User: The target is a SnoaL-like domain-containing protein from leotiomyceta.

Target sequence: MVSADHIRAIFEPIARGDMASFWPHVEPDVDWTVKEFQQGTRPLSSTWAGPLHLVVQNIIVDGNQAAVELKAVDTTTKSGDPFPNEYTWVLGFNDNGKIATVRAYMDTDLVTRVIEKNS

Starting minibinder sequence: SEEIVERIVAKLKEKAGIDDDIAARFRNILRRVLERSEDLLEEFLEVLENAPPEYALSLFMFFITNYGPPDN

Backbone model:
């Protein structure tokens, strides 16, 4: 079983932009999926503008599964506008306490508006 | 082709200094994105090539959280 404290410790470095400390907590064969929205291939390069800091907003834990609510802070578009996108990651942990599955959900309306403004 | 995946991983190793264990995680995720769209990977590589080294891992995280593999 996993605890909220364990999950907070995994995600604390990401809040400060320390992505390297996150990845050892993830299994090499992780099943990472993103809930798709139809946007095409162009928008990524037009919207990226800086580092990503993800701050935990809430954690719900049940056994080896958890839902972690995250918010991007200090993230901006190429035009300089704030990009405070919000995510929910549904995590599955294995018996070693490592992340084996991720299902990522995001605020697609905000992403669409940012893409439209910056295209 | 899988060549774009290896180019991205090589650039991440160059800019962020990730080891082989972390690179394996990235490669597996990127292969699943390749099944969706090679164009996404090509766009990501271009953005990554132009990014300051200290932003490389944040950029990868941004990429997979917004454009990662579908749940098919």
């Amino acid at each position: 079983m996993v605890s909220a404290d364990h999950i907070r410790a995994i995600f604390e470095p990401i809040a400060r932009g320390d992505m390297a400390s996150f990845w050892p907590h993830v299994e090499p064969d992780v099943d990472w999926t993103v809930k798709e929205f139809q946007q095409g291939t162009r928008p990524l390069s037009s919207t990226w503008a800086g580092p990503l800091h993800l701050v935990v907003q809430n954690i719900i834990v049940d056994g080896n599964q958890a839902a972690v609510e995250l918010k991007a802070v200090d993230t901006t578009t190429k035009s300089g506008d704030p990009f405070p996108n919000e995510y929910t990651w549904v995590l599955g942990f294995n018996d070693n306490g490592k992340i084996a599955t991720v299902r990522a959900y995001m605020d697609t309306d905000l992403v669409t508006r940012v893409i439209e403004k910056n295209s | 082709s899988e060549e774009i995946v290896e180019r991205i991983v090589a650039k991440l190793k160059e800019k962020a200094g990730i080891d082989d264990d972390i690179a394996a995680r990235f490669r597996n995720i990127l292969r699943r994105v390749l099944e969706r769209s090679e164009d996404l990977l090509e766009e990501f590589l271009e953005v990554l090539e132009n990014a300051p080294p200290e932003y490389a891992l944040s950029l990868f995280m941004f990429f997979i959280t917004n454009y990662g593999p579908p749940d098919n």

Advisor: Every structure and outcome here is a computed prediction, unconfirmed by experiment.

User: Does the binder variant p.Arg25Trp/p.Met61Phe weaken or strengthen association with the target?

Advisor: It is predicted to weaken it, so the starting design stays. Binder Trp25 loses arginine's hydrogen bonds to the target backbone at Trp23 and Val26, gaining one at Glu27. Binder Phe61 keeps methionine's hydrophobic contacts and adds target Ile14 and Leu54, but binder Ile29 and Ser58 lose contacts. The rings may crowd their neighbours, though neither can be blamed alone.

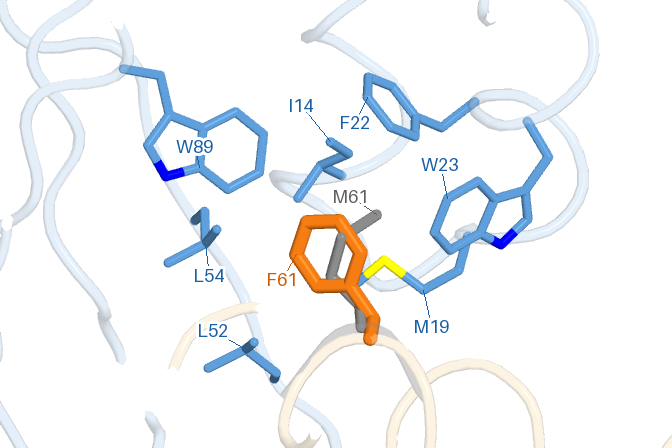
Binder edit p.Met61Phe, old side chain gray and new orange, with target residues including Met19, Trp23 and Trp89 in blue. In every panel, a dashed line is a polar contact in that particular model; the discussion ignores those that don't recur across predictions.

User: Should p.Asp39Glu/p.Tyr55Asp be avoided?

Advisor: Not necessarily; it is predicted to be neutral, and is not kept. Binder position 39 goes from grazing target Thr41 to having no stable contact. In a binder loop, Asp55 trades tyrosine's contact with target Pro51 for one with Trp48.

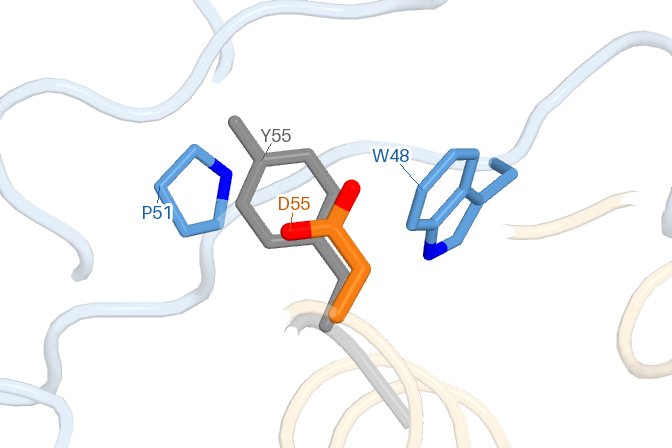
Binder edit p.Tyr55Asp with target Trp48 and Pro51.

User: Does p.Ile22Met/p.Arg32Tyr lose or gain affinity relative to the best design so far?

Advisor: It loses a great deal of predicted affinity and is dropped. In the binder's second helix, Ile22 rests against target Trp23, while Arg32 forms a salt bridge with target Asp31 and a hydrogen bond to the Trp32 backbone. Uncharged tyrosine cannot keep that bridge, a possible cause, but the variant has no reliable modelled placement to inspect.

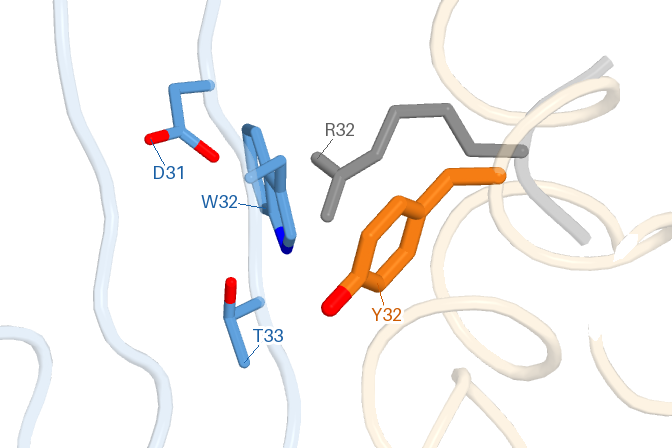
Binder edit p.Arg32Tyr with target Asp31, Trp32 and Thr33.

User: True or false: p.Arg25Ile/p.Tyr67Phe would favor binding.

Advisor: True, by prediction, and both edits carry forward. Binder Ile25 gives up arginine's hydrogen bonds but still lies against target Trp23, Val26 and Pro28, and it removes a positive charge near target Lys98. In the binder's fourth helix, Phe67 keeps target Leu44 and adds Ile115. Binder Asn28 also gains a hydrogen bond to the target's Val30 backbone. Less repulsion and better nonpolar packing may both contribute.

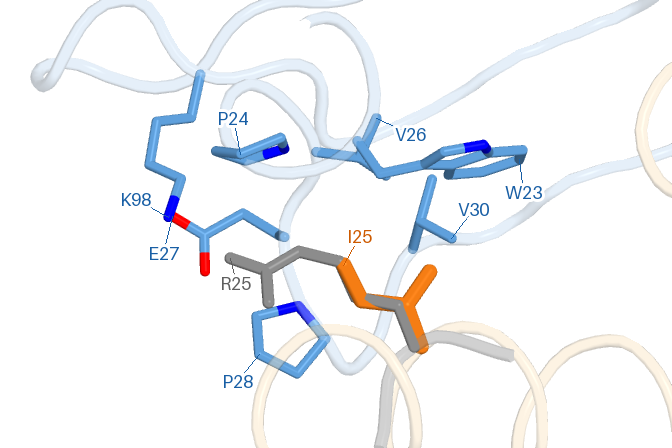
Binder edit p.Arg25Ile with target Trp23, Val26, Pro28 and Lys98.

User: Choose one label for p.Asn66Met/p.Gly68Tyr: beneficial, detrimental, or neutral.

Advisor: Detrimental to predicted binding, so it is discarded. Binder Met66 exchanges asparagine's hydrogen bond to target Tyr87 for nonpolar contacts with Leu44, Trp48, Met106 and Val111. Binder Tyr68 meets target Lys35, where glycine only brushes Val34. The binder shifts, and its Arg32 loses the bond to target Trp32. The lost polar contacts or reduced loop flexibility could be responsible.

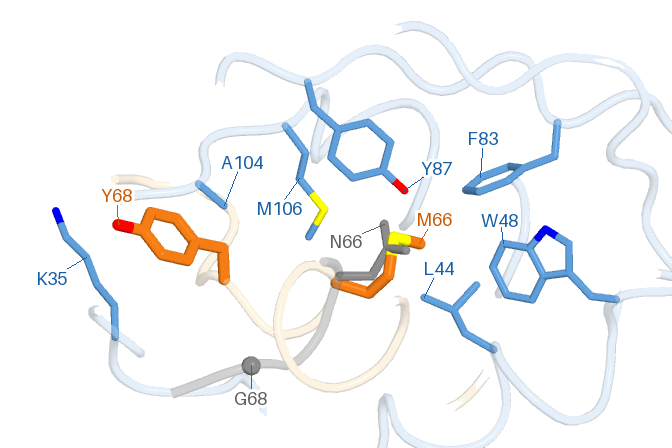
Binder edits p.Asn66Met/p.Gly68Tyr with target Lys35, Leu44, Trp48, Tyr87 and Met106.

User: True or false: p.Phe26Tyr/p.Ser37Lys would outperform the best design so far.

Advisor: False; the two are predicted to tie, and neither edit is kept. Binder Tyr26 preserves phenylalanine's packing against target Trp23 and adds a hydrogen bond to it. Binder Lys37 reaches target Gln39, where serine has no regular partner. Meanwhile, binder Thr65 loses contact with target Tyr87.

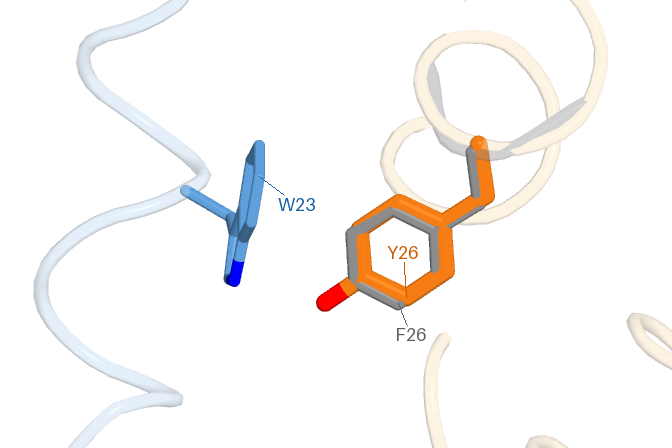
Binder edit p.Phe26Tyr with target Trp23.

User: Does p.Ile25Glu/p.Val47Asn weaken or strengthen the association?

Advisor: It weakens it sharply in the prediction and is rejected. Binder Ile25 covers target Trp23, Val26 and Pro28, and binder Val47 touches target Ser45. The variant cannot be placed with confidence, so its contacts are unknown. A charge on that largely nonpolar patch may be costly, but the asparagine could also matter.

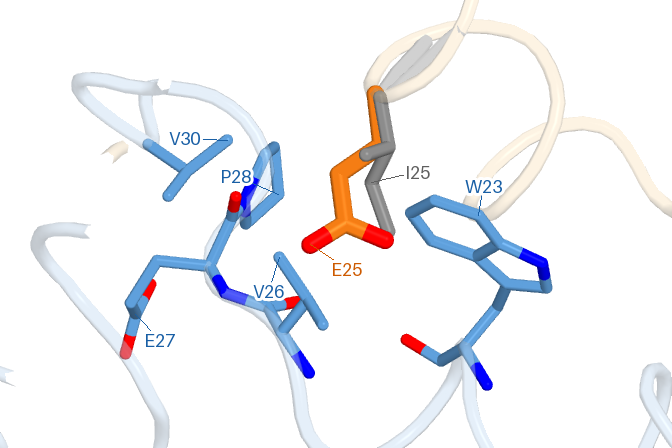
Binder edit p.Ile25Glu, laid onto the earlier design's pose, with target Trp23, Val26, Glu27 and Pro28.

User: Should p.Ser37Lys/p.Glu43Pro be avoided?

Advisor: Not necessarily; computed binding is about the same, and the design stays as it is. Binder Lys37, unlike serine, just reaches target Glu36. Proline in the binder's third helix loses glutamate's contact with the target's own Pro43. Proline often disrupts helices, but this pair shows no clear cost.

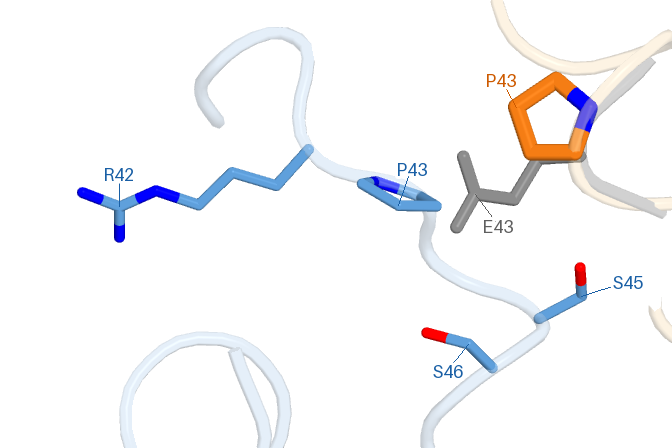
Binder edit p.Glu43Pro with target Arg42, Pro43, Ser45 and Ser46.

User: Tell me whether p.Arg32Lys/p.Ser58Asp loses or gains affinity.

Advisor: Neither gain nor loss is predicted, so it is not adopted. Binder Lys32 keeps the salt bridge to target Asp31, while its hydrogen bond moves from the backbone of Trp32 to that of Val30. Binder Asp58 swaps serine's contact with target Trp48 for packing and a backbone hydrogen bond at Leu52.

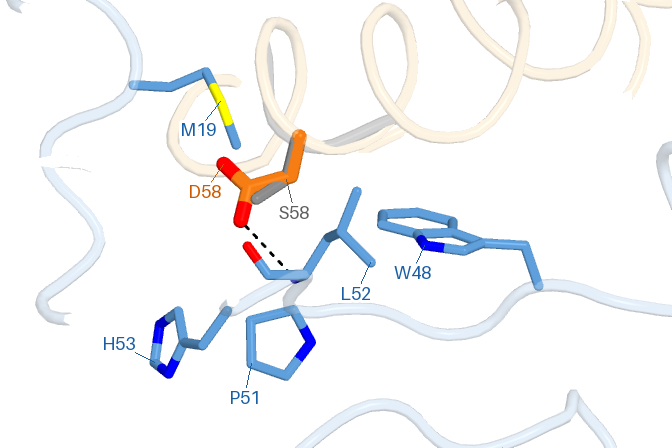
Binder edit p.Ser58Asp with target Trp48, Pro51 and Leu52.

User: True or false: relative to the best design so far, p.Phe62Val/p.Phe67Tyr would favor binding.

Advisor: False; modelled binding is essentially unaffected, and both phenylalanines stay. The smaller binder Val62 retains target Leu44, Trp48 and Leu52, losing Phe83 and adding Ser45. Binder Tyr67 leaves target Ile115 but gains contacts, including hydrogen bonds to the Arg42 and Leu44 backbones. Gains and losses may cancel.

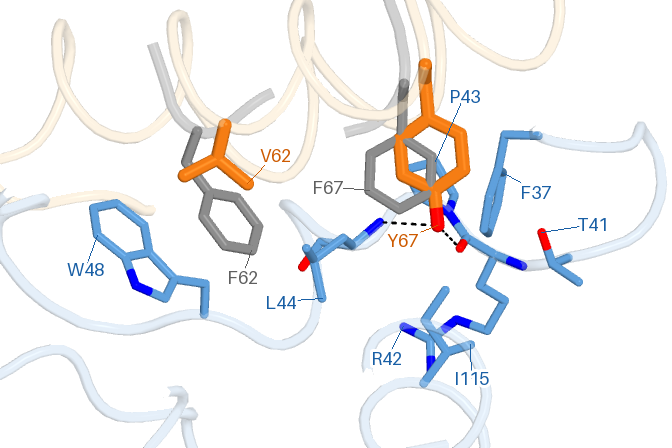
Binder edits p.Phe62Val/p.Phe67Tyr with target Phe37, Arg42, Leu44, Trp48 and Ile115.

User: Is p.Ile25Tyr/p.Ile64Phe beneficial, detrimental, or neutral?

Advisor: Strongly detrimental in the prediction, so it is set aside. Binder Ile25 sits against target Trp23, Val26 and Pro28, and binder Ile64 against target Trp32. No trustworthy arrangement emerges with the replacements. The rings may be too bulky, but there are no new contacts to confirm that.

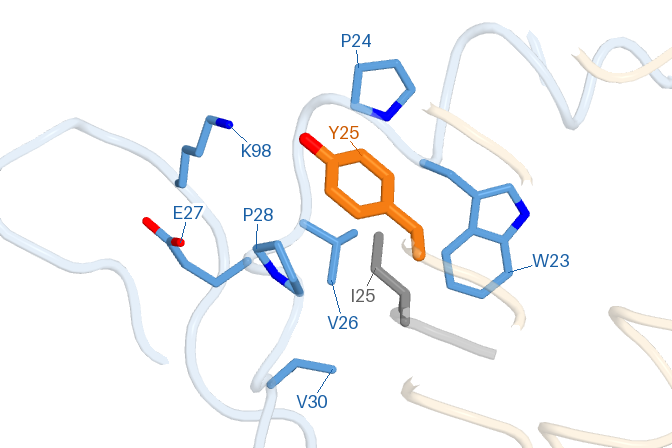
Binder edit p.Ile25Tyr with target Trp23, Val26 and Pro28.

User: True or false: p.Ser58Asp/p.Pro70Gln would outperform the best design so far.

Advisor: True, it is predicted to outperform it, and both edits are kept. Where serine touches target Trp48, binder Asp58 meets target Met19 and Pro51 and hydrogen-bonds to the Leu52 backbone. Binder Gln70 skims target Thr33 and Val34, as proline does, plus Glu36 and Gln39. Aspartate suits a backbone amide partner, but it only ties when paired with p.Arg32Lys, so it cannot take sole credit.

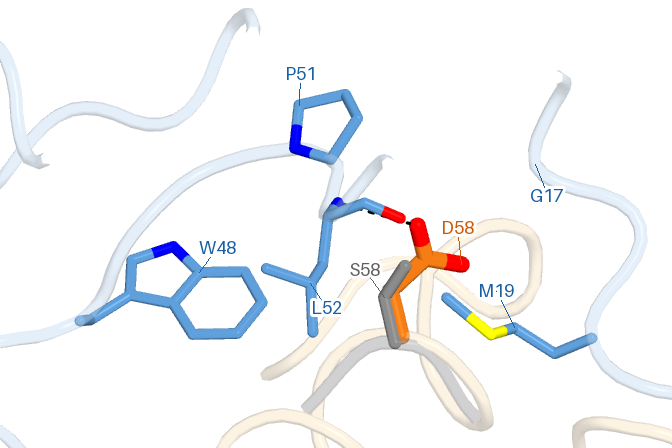
Binder edit p.Ser58Asp with target Met19, Trp48, Pro51 and Leu52.

User: Does p.Glu43Ser/p.Val47Tyr weaken or strengthen the association?

Advisor: It is expected to do neither, and is not retained. In the best design so far, binder Glu43 hydrogen-bonds to the target backbone at Leu44 and Ser45; the shorter serine merely grazes target Pro43. Binder Tyr47 keeps valine's packing and adds bonds to the target backbone at Ser45 and Trp48, perhaps compensating.

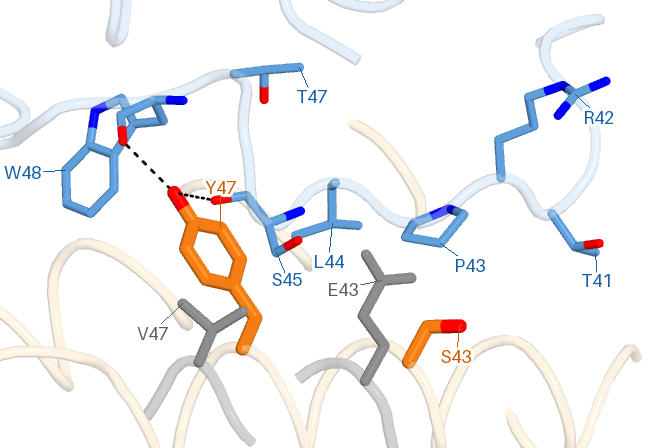
Binder edits p.Glu43Ser/p.Val47Tyr with target Pro43, Leu44, Ser45 and Trp48.

User: Should p.Ile64Val/p.Thr65Ile be avoided?

Advisor: No, it boosts predicted binding and becomes the best design so far. Binder Val64 still touches target Trp32. Binder Ile65 keeps threonine's contacts with target Tyr87 and Trp89 and adds Leu54. Removing a hydroxyl plausibly suits this hydrophobic strand surface, though the two edits are not separated.

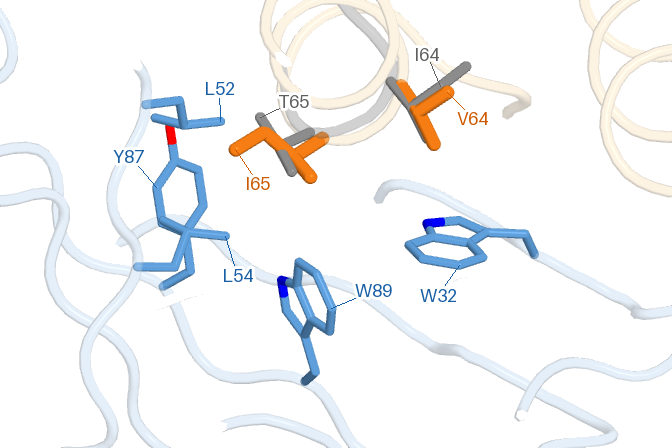
Binder edits p.Ile64Val/p.Thr65Ile with target Trp32, Leu54, Tyr87 and Trp89.

User: Does p.Phe63Ile/p.Pro69Asp lose or gain affinity?

Advisor: It loses predicted affinity by a wide margin and is dropped. Binder Ile63 still contacts target Leu44, and binder Asp69 keeps proline's backbone hydrogen bond with target Val34. Binder Asp58 loses target Met19, but other contacts appear, so the contacts do not explain the fall. Proline's rigidity or phenylalanine's bulk may support the binder's shape.

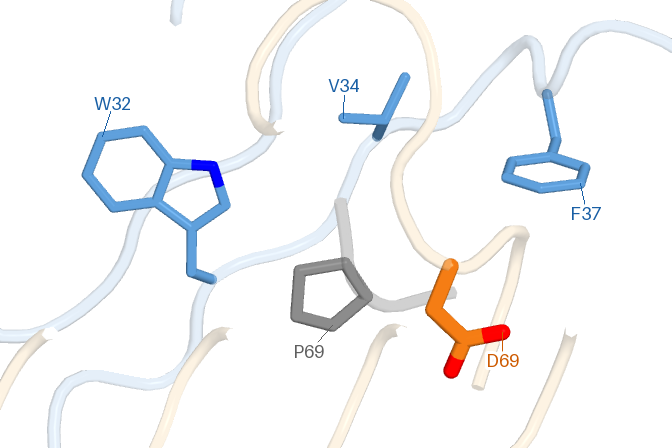
Binder edit p.Pro69Asp with target Trp32, Val34 and Phe37.

User: True or false: p.Leu59Val/p.Ile65Val would favor binding.

Advisor: False; predicted binding is about unchanged, and neither edit is kept. Binder Val59 touches target Trp48, as leucine does. Binder Val65 holds target Tyr87 and Trp89 but no longer reaches Leu54, suggesting that this extra contact is dispensable.

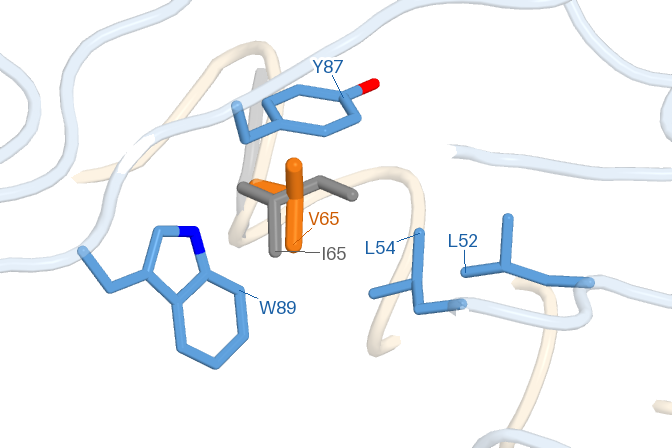
Binder edit p.Ile65Val with target Leu52, Leu54, Tyr87 and Trp89.

User: Which design is best overall?

Advisor: The one carrying p.Arg25Ile/p.Ser58Asp/p.Ile64Val/p.Thr65Ile/p.Tyr67Phe/p.Pro70Gln. Its predicted binding is far better than the start's, and its interface is modelled with confidence.

Final sequence: SEEIVERIVAKLKEKAGIDDDIAAIFRNILRRVLERSEDLLEEFLEVLENAPPEYALDLFMFFVINFGPQDN

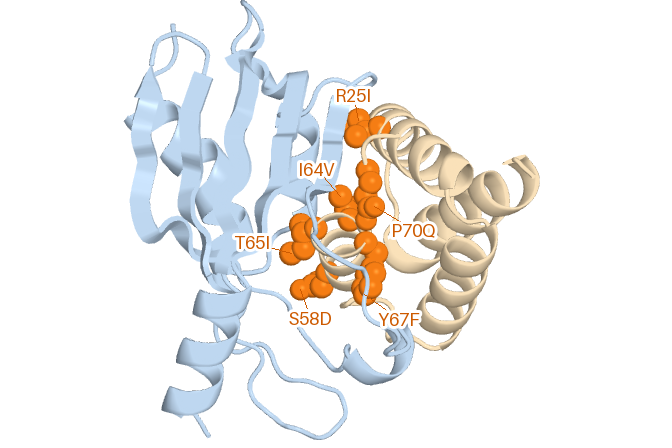
The whole final complex, target pale blue and binder pale orange, with side chains that differ from the start as orange spheres.

User: What does this target want from a binder?

Advisor: The predictions favor broad hydrophobic coverage. Binder Ile22, Ile25, Phe26, Ile29, Phe60 and Met61 surround target Trp23, while binder Phe44, Leu59, Phe62, Phe63 and Phe67 cover target Leu44 and Trp48. Branched nonpolar side chains appear to suit binder positions 25, 64 and 65.

They also favor keeping the polar anchors: a positive residue at binder position 32 for target Asp31, binder Asp58 for the target's Leu52 backbone, and binder Asn66 for target Tyr87. In the tail, binder Pro69 bonds through its backbone to target Val34, and binder Asp71 pairs with target Lys35.

The predictions disfavor pairs that put aromatic rings at binder positions 25, 32, 61, 64 or 68, put glutamate at 25, or replace Phe63 and Pro69. Because every trial changes two residues, these warnings apply most firmly to the combinations tried.